The target is glutaredoxin from Cyanophyceae.

Target sequence: MKITVVKKMKADGTLCRKSANVIDDLNRLGLVDQIDEFVVAEEHEPTSQGIALALKHNVDAAPFFIVEEGDSTRVYTTYFLFLKEIFNQEVSEDDEIAEIMAQNPDLSFI

Starting binder sequence: GKPRPGESPEEFRQRIMREAVAEVLLVAATALAEKIERARASGERLFTPEEARAEYARIVARKMRIAMRFGFPELYDQ

Co-folded model of the target and the binder:
């Protein structure tokens, strides 16, 4: 099983906040050593490897997670779903719902 | 990417846009070729040349949106 994390770098050389938060969380959980590859999608750099992966997998936001096992490839765009399915982490229901709502603003019927 | 010495902001944007387009066209051609091969292997109806051109344009449009959102967020962030 090969796990790739694609993170987004801003033009000023700093990580986007969502990408930085995910990496901090992986460190806190002691899971960084289980990630095989960290790849950067860089603003104003169309040939960066992370943008190439986003183009390949039709993903329009970072961070995202690519899990390869044998001939199968799974792409996660939701961090807490990735944690739950790949690392069997117990994930707060409130955190999982909040992430889904943030990614799907149409579900916020008010 | 950074502007080159003497490169105006407009010249810089045009250059990285051309680079983005070139990358998208290459990846889209690969994606179309894979889609055609999958249809052949599964026994589905094969694309006519006209259908292939339309599908290529659709793939290019989708991938250009992705390239713009990652590379030029100031144009697409709402």
């Amino acid at each position: 099983m090969k796990i790739t994390v694609v993170k987004k770098m801003k033009a000023d050389g700093t990580l986007c906040r969502k990408s930085a938060n995910v990496i901090d969380d992986l460190n806190r959980l002691g899971l960084v050593d289980q990630i095989d590859e960290f790849v950067v999608a860089e603003e104003h750099e169309p040939t960066s490897q992370g943008i190439a992966l986003a183009l390949k997998h039709n993903v329009d936001a970072a961070p995202f997670f690519i899990v390869e096992e044998g001939d199968s490839t799974r792409v996660y765009t939701t961090y807490f779903l990735f944690l739950k399915e790949i690392f069997n982490q117990e994930v707060s229901e409130d955190d999982e719902i909040a992430e889904i709502m943030a990614q799907n603003p149409d579900l916020s019927f008010i | 990417g950074k502007p080159r010495p003497g490169e105006s902001p407009e010249e810089f944007r045009q250059r990285i846009m051309r680079e983005a387009v070139a990358e998208v066209l290459l990846v889209a051609a690969t994606a179309l070729a894979e889609k055609i091969e999958r249809a052949r292997a599964s026994g589905e109806r094969l694309f006519t040349p006209e259908e292939a051109r339309a599908e290529y344009a659709r793939i290019v449009a989708r991938k250009m949106r992705i390239a713009m959102r990652f590379g030029f967020p100031e144009l697409y962030d709402q």

Every structure and every change in binding described here comes from computation rather than measurement.

## Candidate 1: I66N

If the binder takes on I66N, its engagement with the target will likely be severely impaired. In the starting binder, our first working design, Ile66 sits on helix 2 and rests against the target's Ala54, Leu55, Asn58, Val59 and Asp60. With asparagine there, no reliable bound arrangement emerges. Asparagine is similar in size but polar, and probably gains too little on this surface to repay the cost of shedding water. Ile66 stays.

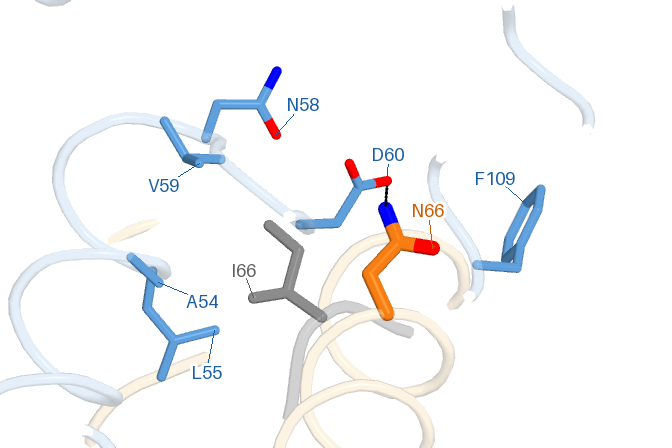
I66N is shown with the old side chain in gray, the new one in orange, and target residues including Ala54, Leu55, Asn58, Val59 and Asp60 in blue. These views use one predicted model apiece and draw its polar contacts as dashes; the description keeps to bonds found in a majority of the models.

## Candidate 2: F70G

When introduced into this binder, F70G is predicted to weaken binding greatly. Phe70, one turn further along helix 2, nestles among the target's Lys8, Ala41, Ile51, Ala54, Asp60, Ala61 and Ala62. The glycine variant cannot be placed on the target with confidence. Removing the ring presumably leaves this largely nonpolar pocket empty, and glycine's flexibility may also loosen the helix. The replacement is dropped.

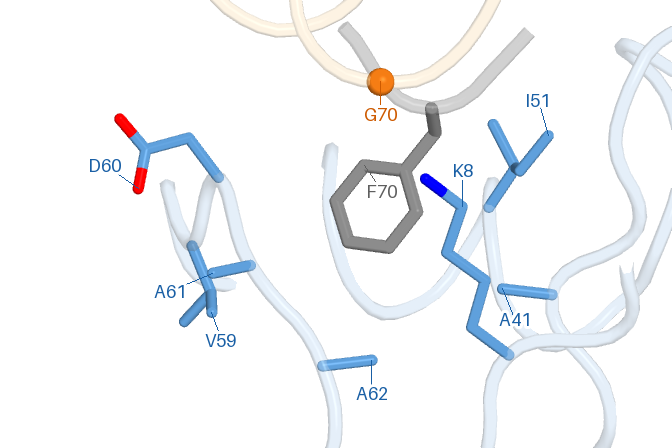
F70G is laid onto the earlier design's pose, near target residues Lys8, Ala41, Ile51 and Val59 through Ala62.

## Candidate 3: I66M

As long as I66M is included, the binder is expected to fall far short of the working design. Isoleucine's fit against the target around Leu55 and Val59 gives way to an uncertain placement of the whole binder. Since methionine is also hydrophobic, being greasy is apparently not enough here. The compact, branched shape of isoleucine may suit the patch better than a long, flexible chain, and Ile66 is retained.

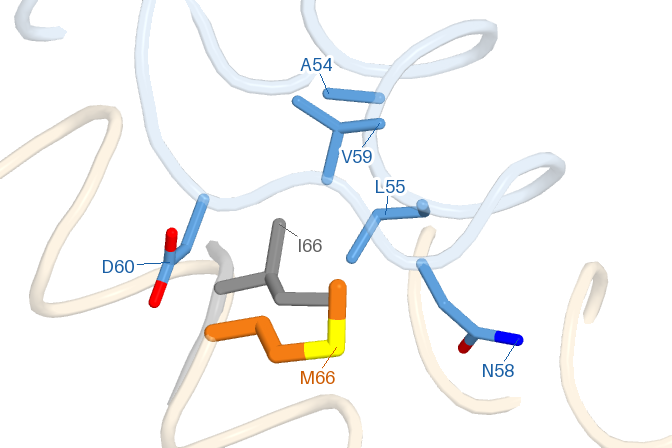
I66M appears beside target residues Ala54, Leu55, Asn58, Val59 and Asp60.

## Candidate 4: K63L

Against the working design, K63L likely loses on binding by a wide margin. Lys63, on the binder's helix 2, hydrogen-bonds to the target's Asn58 and to the backbone of its Leu55. Leucine yields no dependable complex to inspect. It is shorter, branched and unable to form side-chain hydrogen bonds, so shape and polarity change together and either could be responsible. Lys63 remains.

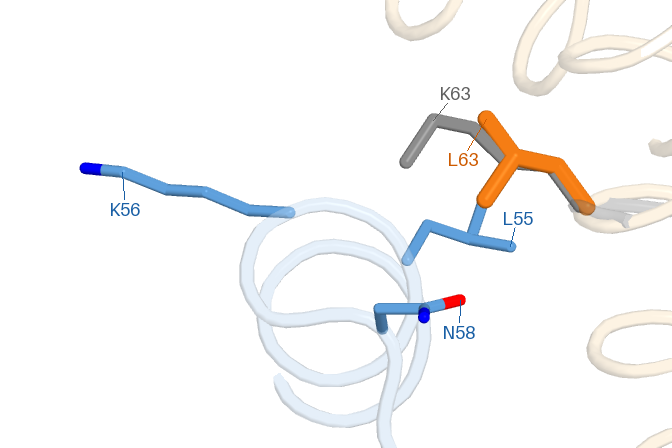
K63L is shown with target residues Leu55, Lys56 and Asn58.

## Candidate 5: I66K

If the binder adopts I66K, its hold on the target will likely be much weaker. Ile66 touches the target's Asp60, which might seem a natural partner for lysine, but it also covers the nonpolar Ala54, Leu55 and Val59. No convincing bound structure is found for the variant, which is discarded. Together, the asparagine, methionine and lysine results suggest that this site needs both the shape and the hydrophobicity of isoleucine.

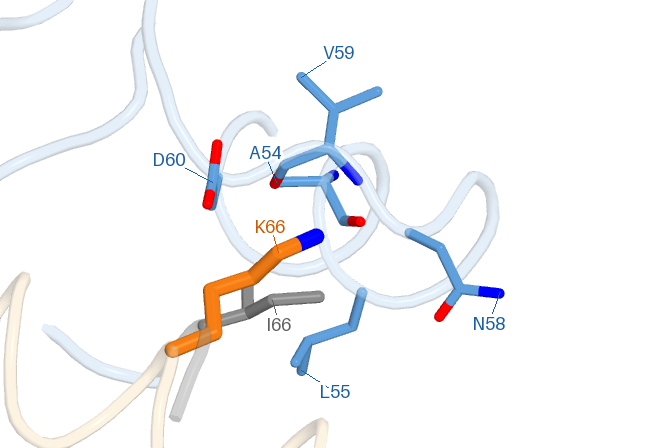
I66K is superimposed on the earlier design's pose, with target residues Ala54, Leu55, Asn58, Val59 and Asp60.

## Candidate 6: F70W

Introducing F70W has no appreciable effect on predicted binding. Tryptophan occupies the same pocket as phenylalanine and adds a hydrogen bond to the backbone of target Val59. Elsewhere, binder Glu23 and Val27 gain contact with target Leu55 and Lys56, respectively. Binder Gly1 trades a hydrogen bond to target Glu45 for one to Glu43, while binder Gly71 loses its backbone bond to target His44. The pocket seems to accept a larger aromatic ring, with gains and losses perhaps cancelling. The working design keeps Phe70.

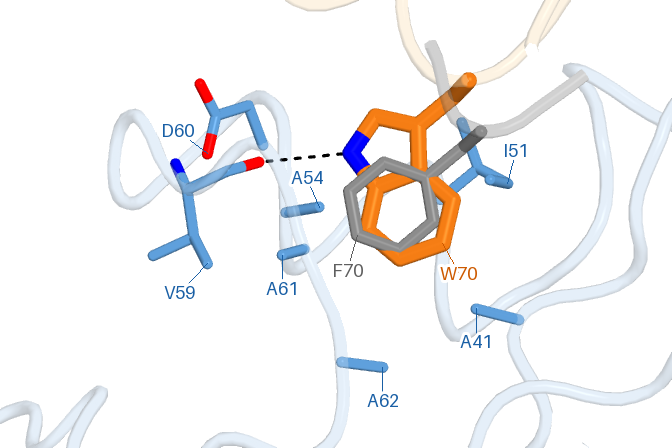
F70W is shown among target residues Ala41, Ile51, Ala54 and Val59 through Ala62.

## Candidate 7: K63R

With K63R included, the binder is predicted to underperform the working design badly. Lysine's hydrogen bonds to target Leu55 and Asn58 look like something arginine could reproduce, yet the variant has no trustworthy bound position. Positive charge alone appears insufficient, and the broad, flat guanidinium group may not fit where the slimmer lysine does. The replacement is set aside.

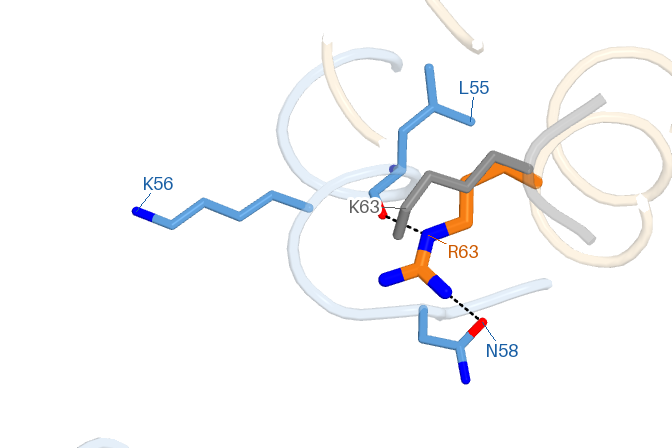
K63R appears next to target residues Leu55, Lys56 and Asn58.

## Candidate 8: Y76D

Compared with the working design, Y76D likely wins on binding. Position 76 lies in the binder's loop after helix 2, and neither tyrosine nor aspartate makes a lasting contact with the target, so the contacts do not explain the gain. A small acidic residue could alter the loop's preferred shape or its longer-range electrostatics, but that is conjecture. Y76D is carried forward in the working design.

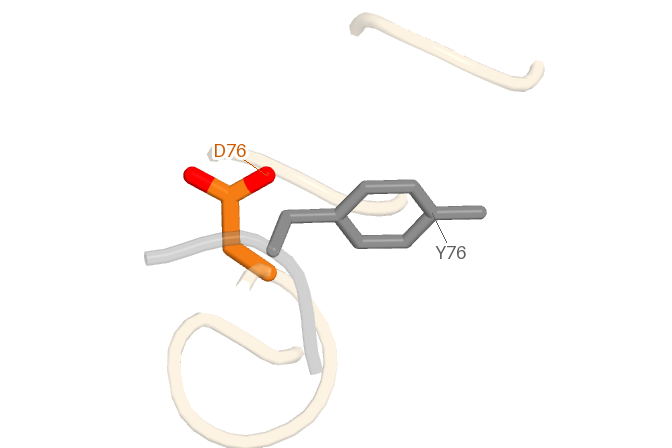
Y76D is shown with no target residue near enough to be drawn.

## Candidate 9: K63E

If the binder takes on K63E, its engagement will likely be sharply reduced. In the updated working design, Lys63 leans on target Leu55 while still hydrogen-bonding to that residue's backbone and to target Asn58. Glutamate leaves the binding arrangement unresolved. Its carboxylate is a poor partner for a backbone carbonyl or a leucine side chain, which may account for the loss. The candidate is not kept.

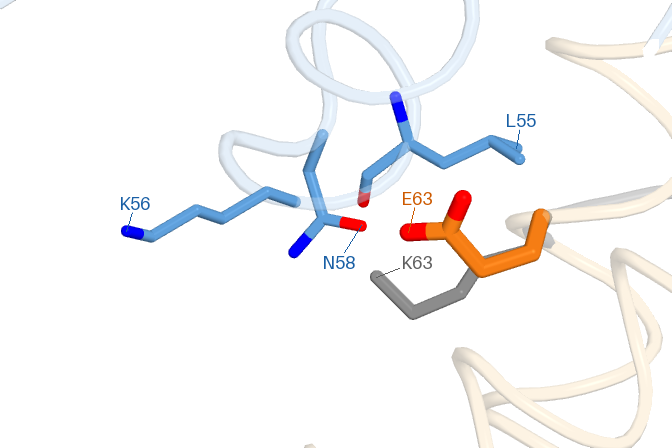
K63E is laid onto the earlier design's pose, beside target residues Leu55, Lys56 and Asn58.

## Candidate 10: F70E

When placed in this binder, F70E is computed to impair binding heavily. Phe70 now lies against the target's Ala41, Ile51, Ala54, Asp60, Ala61 and Ala62, whereas the glutamate variant finds no credible placement. Entering this pocket would mean burying a negative charge among nonpolar groups and close to another acid, probably at a steep cost. Phe70 stays.

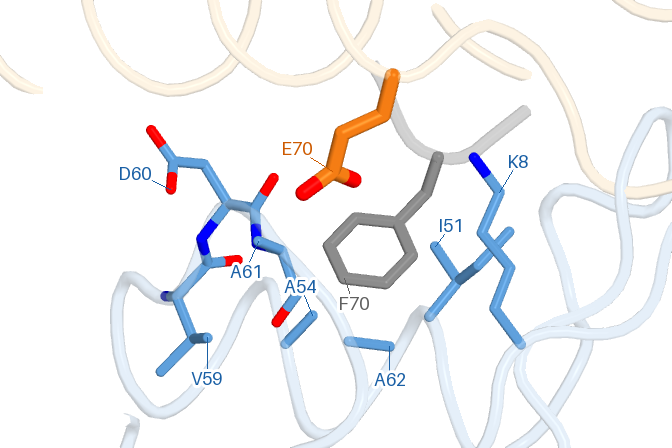
F70E is overlaid on the earlier design's pose, with target residues Lys8, Ile51, Ala54 and Val59 through Ala62.

## Candidate 11: K63A

As long as it carries K63A, the binder is expected to trail far behind the working design. Lysine reaches the target's Leu55 and Asn58, but with alanine the complex is too uncertain to read. A methyl group is unlikely to clash with anything, and alanine suits helices, so this result suggests that the long side chain itself contributes something useful. Lys63 is retained.

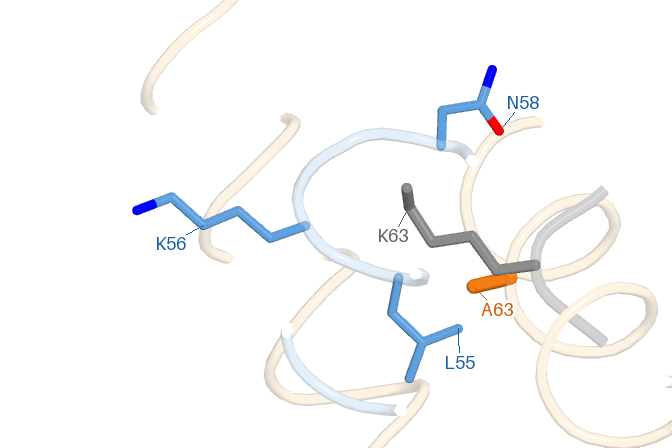
K63A is shown facing target residues Leu55, Lys56 and Asn58.

## Candidate 12: G71R

Against the working design, G71R likely loses heavily on binding. Gly71, at the end of the binder's helix 2, forms a backbone-to-backbone hydrogen bond with target His44. Arginine still bonds to His44 through its own backbone, though the backbone-to-backbone pairing is gone. It also hydrogen-bonds to the backbones of target Glu45 and Pro46 and lies against Pro46 and Ile51. Binder Glu23 gains contact with target Leu55, while binder Ala20 loses target Pro46.

The added contacts do not explain such a drop. Confining a long, charged side chain beside nonpolar residues may cost more than the new bonds return. The replacement is rejected.

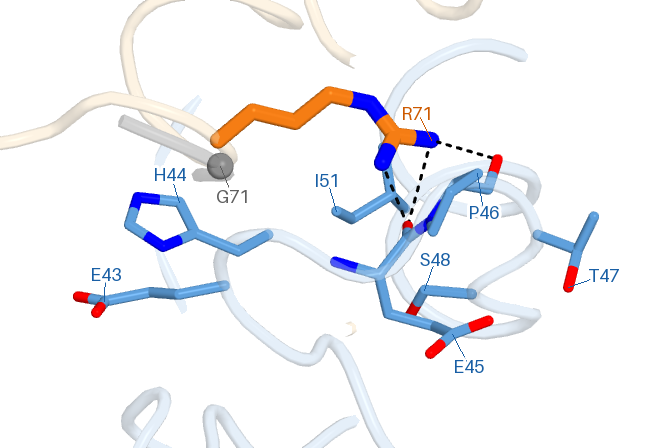
G71R is shown with target residues Glu43 through Ser48 and Ile51.

## Candidate 13: G71L

If the binder acquires G71L, its engagement with the target will likely be enhanced. Leucine preserves glycine's backbone-to-backbone bond with target His44, adds further hydrogen bonding from its backbone to that residue, and settles against the target's His44, Glu45, Pro46 and Ile51. Binder Glu23 now touches target Pro46 and Thr47, although binder Glu74 loses its hydrogen bond to His44.

Arginine also reaches Pro46 and Ile51, so the difference plausibly lies in covering them with an uncharged side chain while leaving the backbone pairing intact. G71L joins Y76D in the working design.

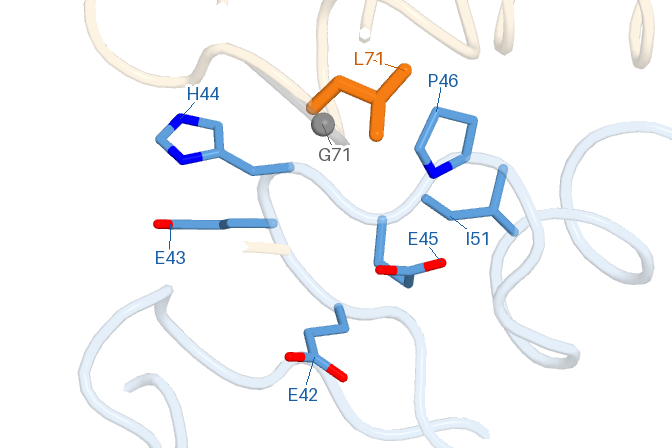
G71L is shown with target residues Glu42 through Pro46 and Ile51.

## Candidate 14: G1R

When introduced at the binder's N-terminus, G1R leaves predicted binding about where it was. Glycine uses its backbone to hydrogen-bond with target His44 and Glu45. Arginine instead bonds to the His44 backbone, rests against that residue and forms a salt bridge with Glu45. This looks like an even exchange, perhaps because salt bridges at chain ends often face strong competition from water. Gly1 remains.

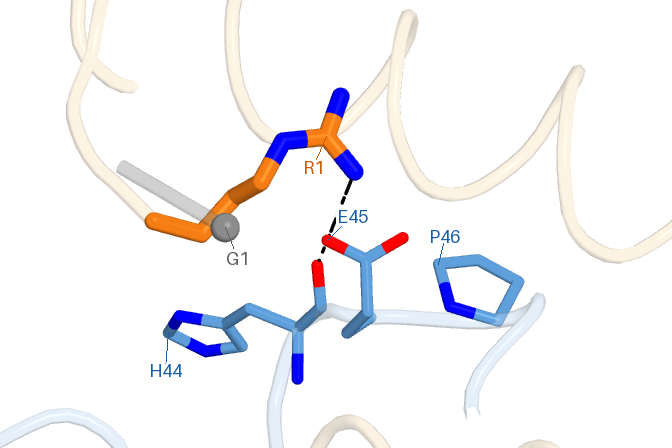
G1R appears beside target residues His44, Glu45 and Pro46.

## Candidate 15: L75D

As long as L75D is included, the binder is predicted to outbind the working design. Neither leucine nor aspartate at this binder loop position holds a persistent contact with the target, so there is no direct interaction to credit. As at neighbouring position 76, a bulky side chain gives way to a small acidic one, which may be more comfortable in water or may favor a useful loop shape. L75D enters the working design.

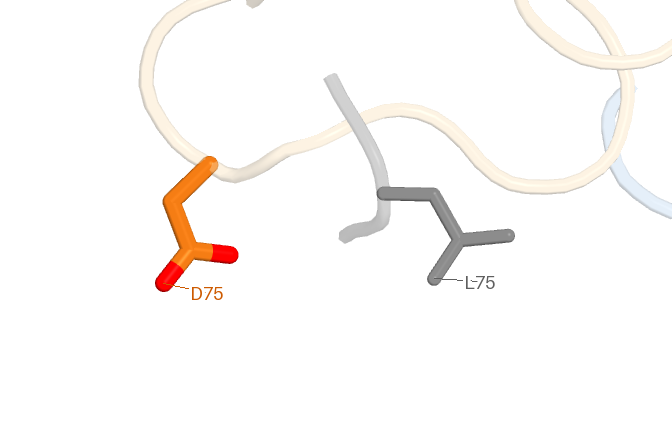
L75D is shown with the old binder laid onto the new pose and no target residue close enough to draw.

## Candidate 16: E19I

Against the working design, E19I likely ties on binding. Glu19, on the binder's helix 1, touches target Pro46, and isoleucine does the same. However, binder Ala20 and Glu23 lose their contact with that proline. Any benefit of a more hydrophobic partner for the ring may be offset by poorer packing nearby. The working design keeps Glu19.

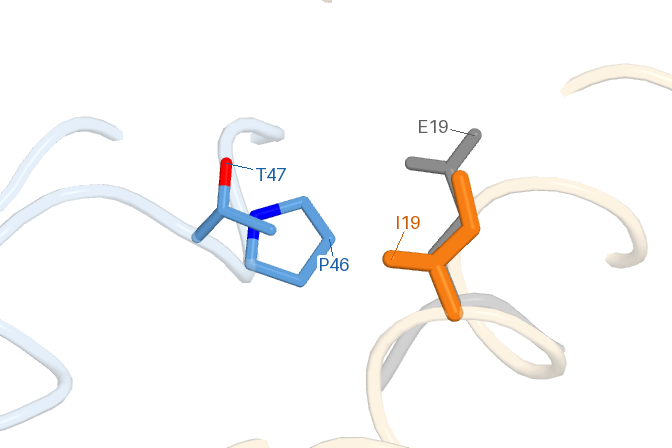
E19I is shown next to target residues Pro46 and Thr47.

## Candidate 17: K63M

If the binder takes on K63M, its engagement with the target will likely be preserved. Methionine gives up lysine's hydrogen bonds and lies against target Leu55, while binder Arg62 gains a hydrogen bond to target Asn58. Binder Glu23 and Val24 lose contact with target Pro46 and Leu55, respectively.

Lysine's charge and hydrogen bonds therefore seem dispensable in this design. Methionine shares its long, slender shape, which may be what leucine, arginine, glutamate and alanine fail to supply. Those were tried before G71L and L75D, however, so the present binder may simply be more forgiving. Lys63 stays.

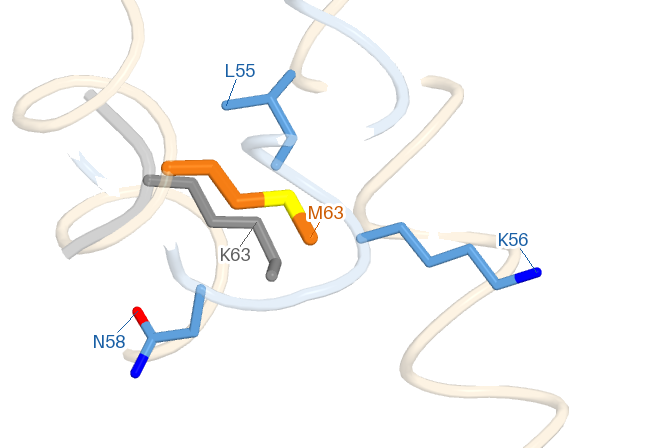
K63M is shown with target residues Leu55, Lys56 and Asn58.

## The final design and what the target favors

The best design overall is candidate 15, which combines G71L, L75D and Y76D and is predicted to bind far better than the starting binder.

Final sequence: GKPRPGESPEEFRQRIMREAVAEVLLVAATALAEKIERARASGERLFTPEEARAEYARIVARKMRIAMRFLFPEDDDQ

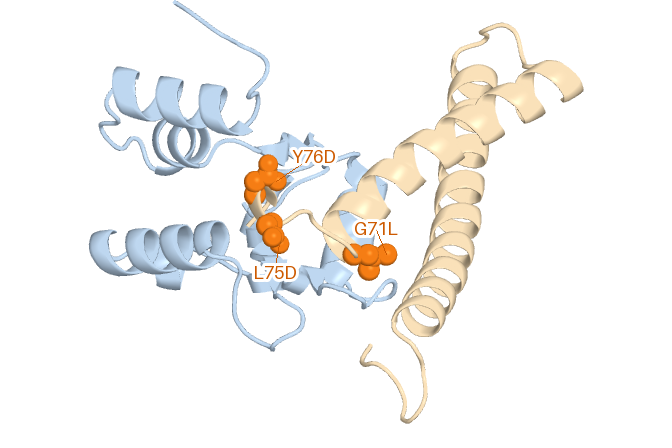
The whole final complex is shown with the target in pale blue, the binder in pale orange and the side chains changed by G71L, L75D and Y76D as orange spheres.

In this confidently modelled interface, the binder's helix 2 carries the most sensitive positions tested. The predictions favor isoleucine at 66, against the target stretch from Ala54 to Asp60, and an aromatic ring at 70, either phenylalanine or tryptophan, in the pocket around target Ala41, Ile51 and Ala62. They favor a long, slender chain at 63, lysine or, in the final background, methionine. At 71 they prefer leucine, which covers target Pro46 and Ile51 while keeping the backbone pairing with His44.

Helix 1 adds supporting contacts with the target's His44, Pro46, Thr47 and Leu55. In the binder's tail, aspartates at 75 and 76 are favored despite making no steady contact. Nearby, binder Pro73 reaches target Lys8 and binder Gln78 reaches target Lys10 and Lys18, so attraction between an acidic tail and these lysines is a possible, untested explanation.

The predictions argue against polar, charged or more flexible substitutes for Ile66, against emptying the Phe70 pocket or putting an acid in it, against short, branched or broad-tipped side chains at 63, and against arginine at 71. Above all, they favor side chains whose shape and polarity match the local surface, since extra hydrogen bonds or a new salt bridge do not by themselves ensure better predicted binding.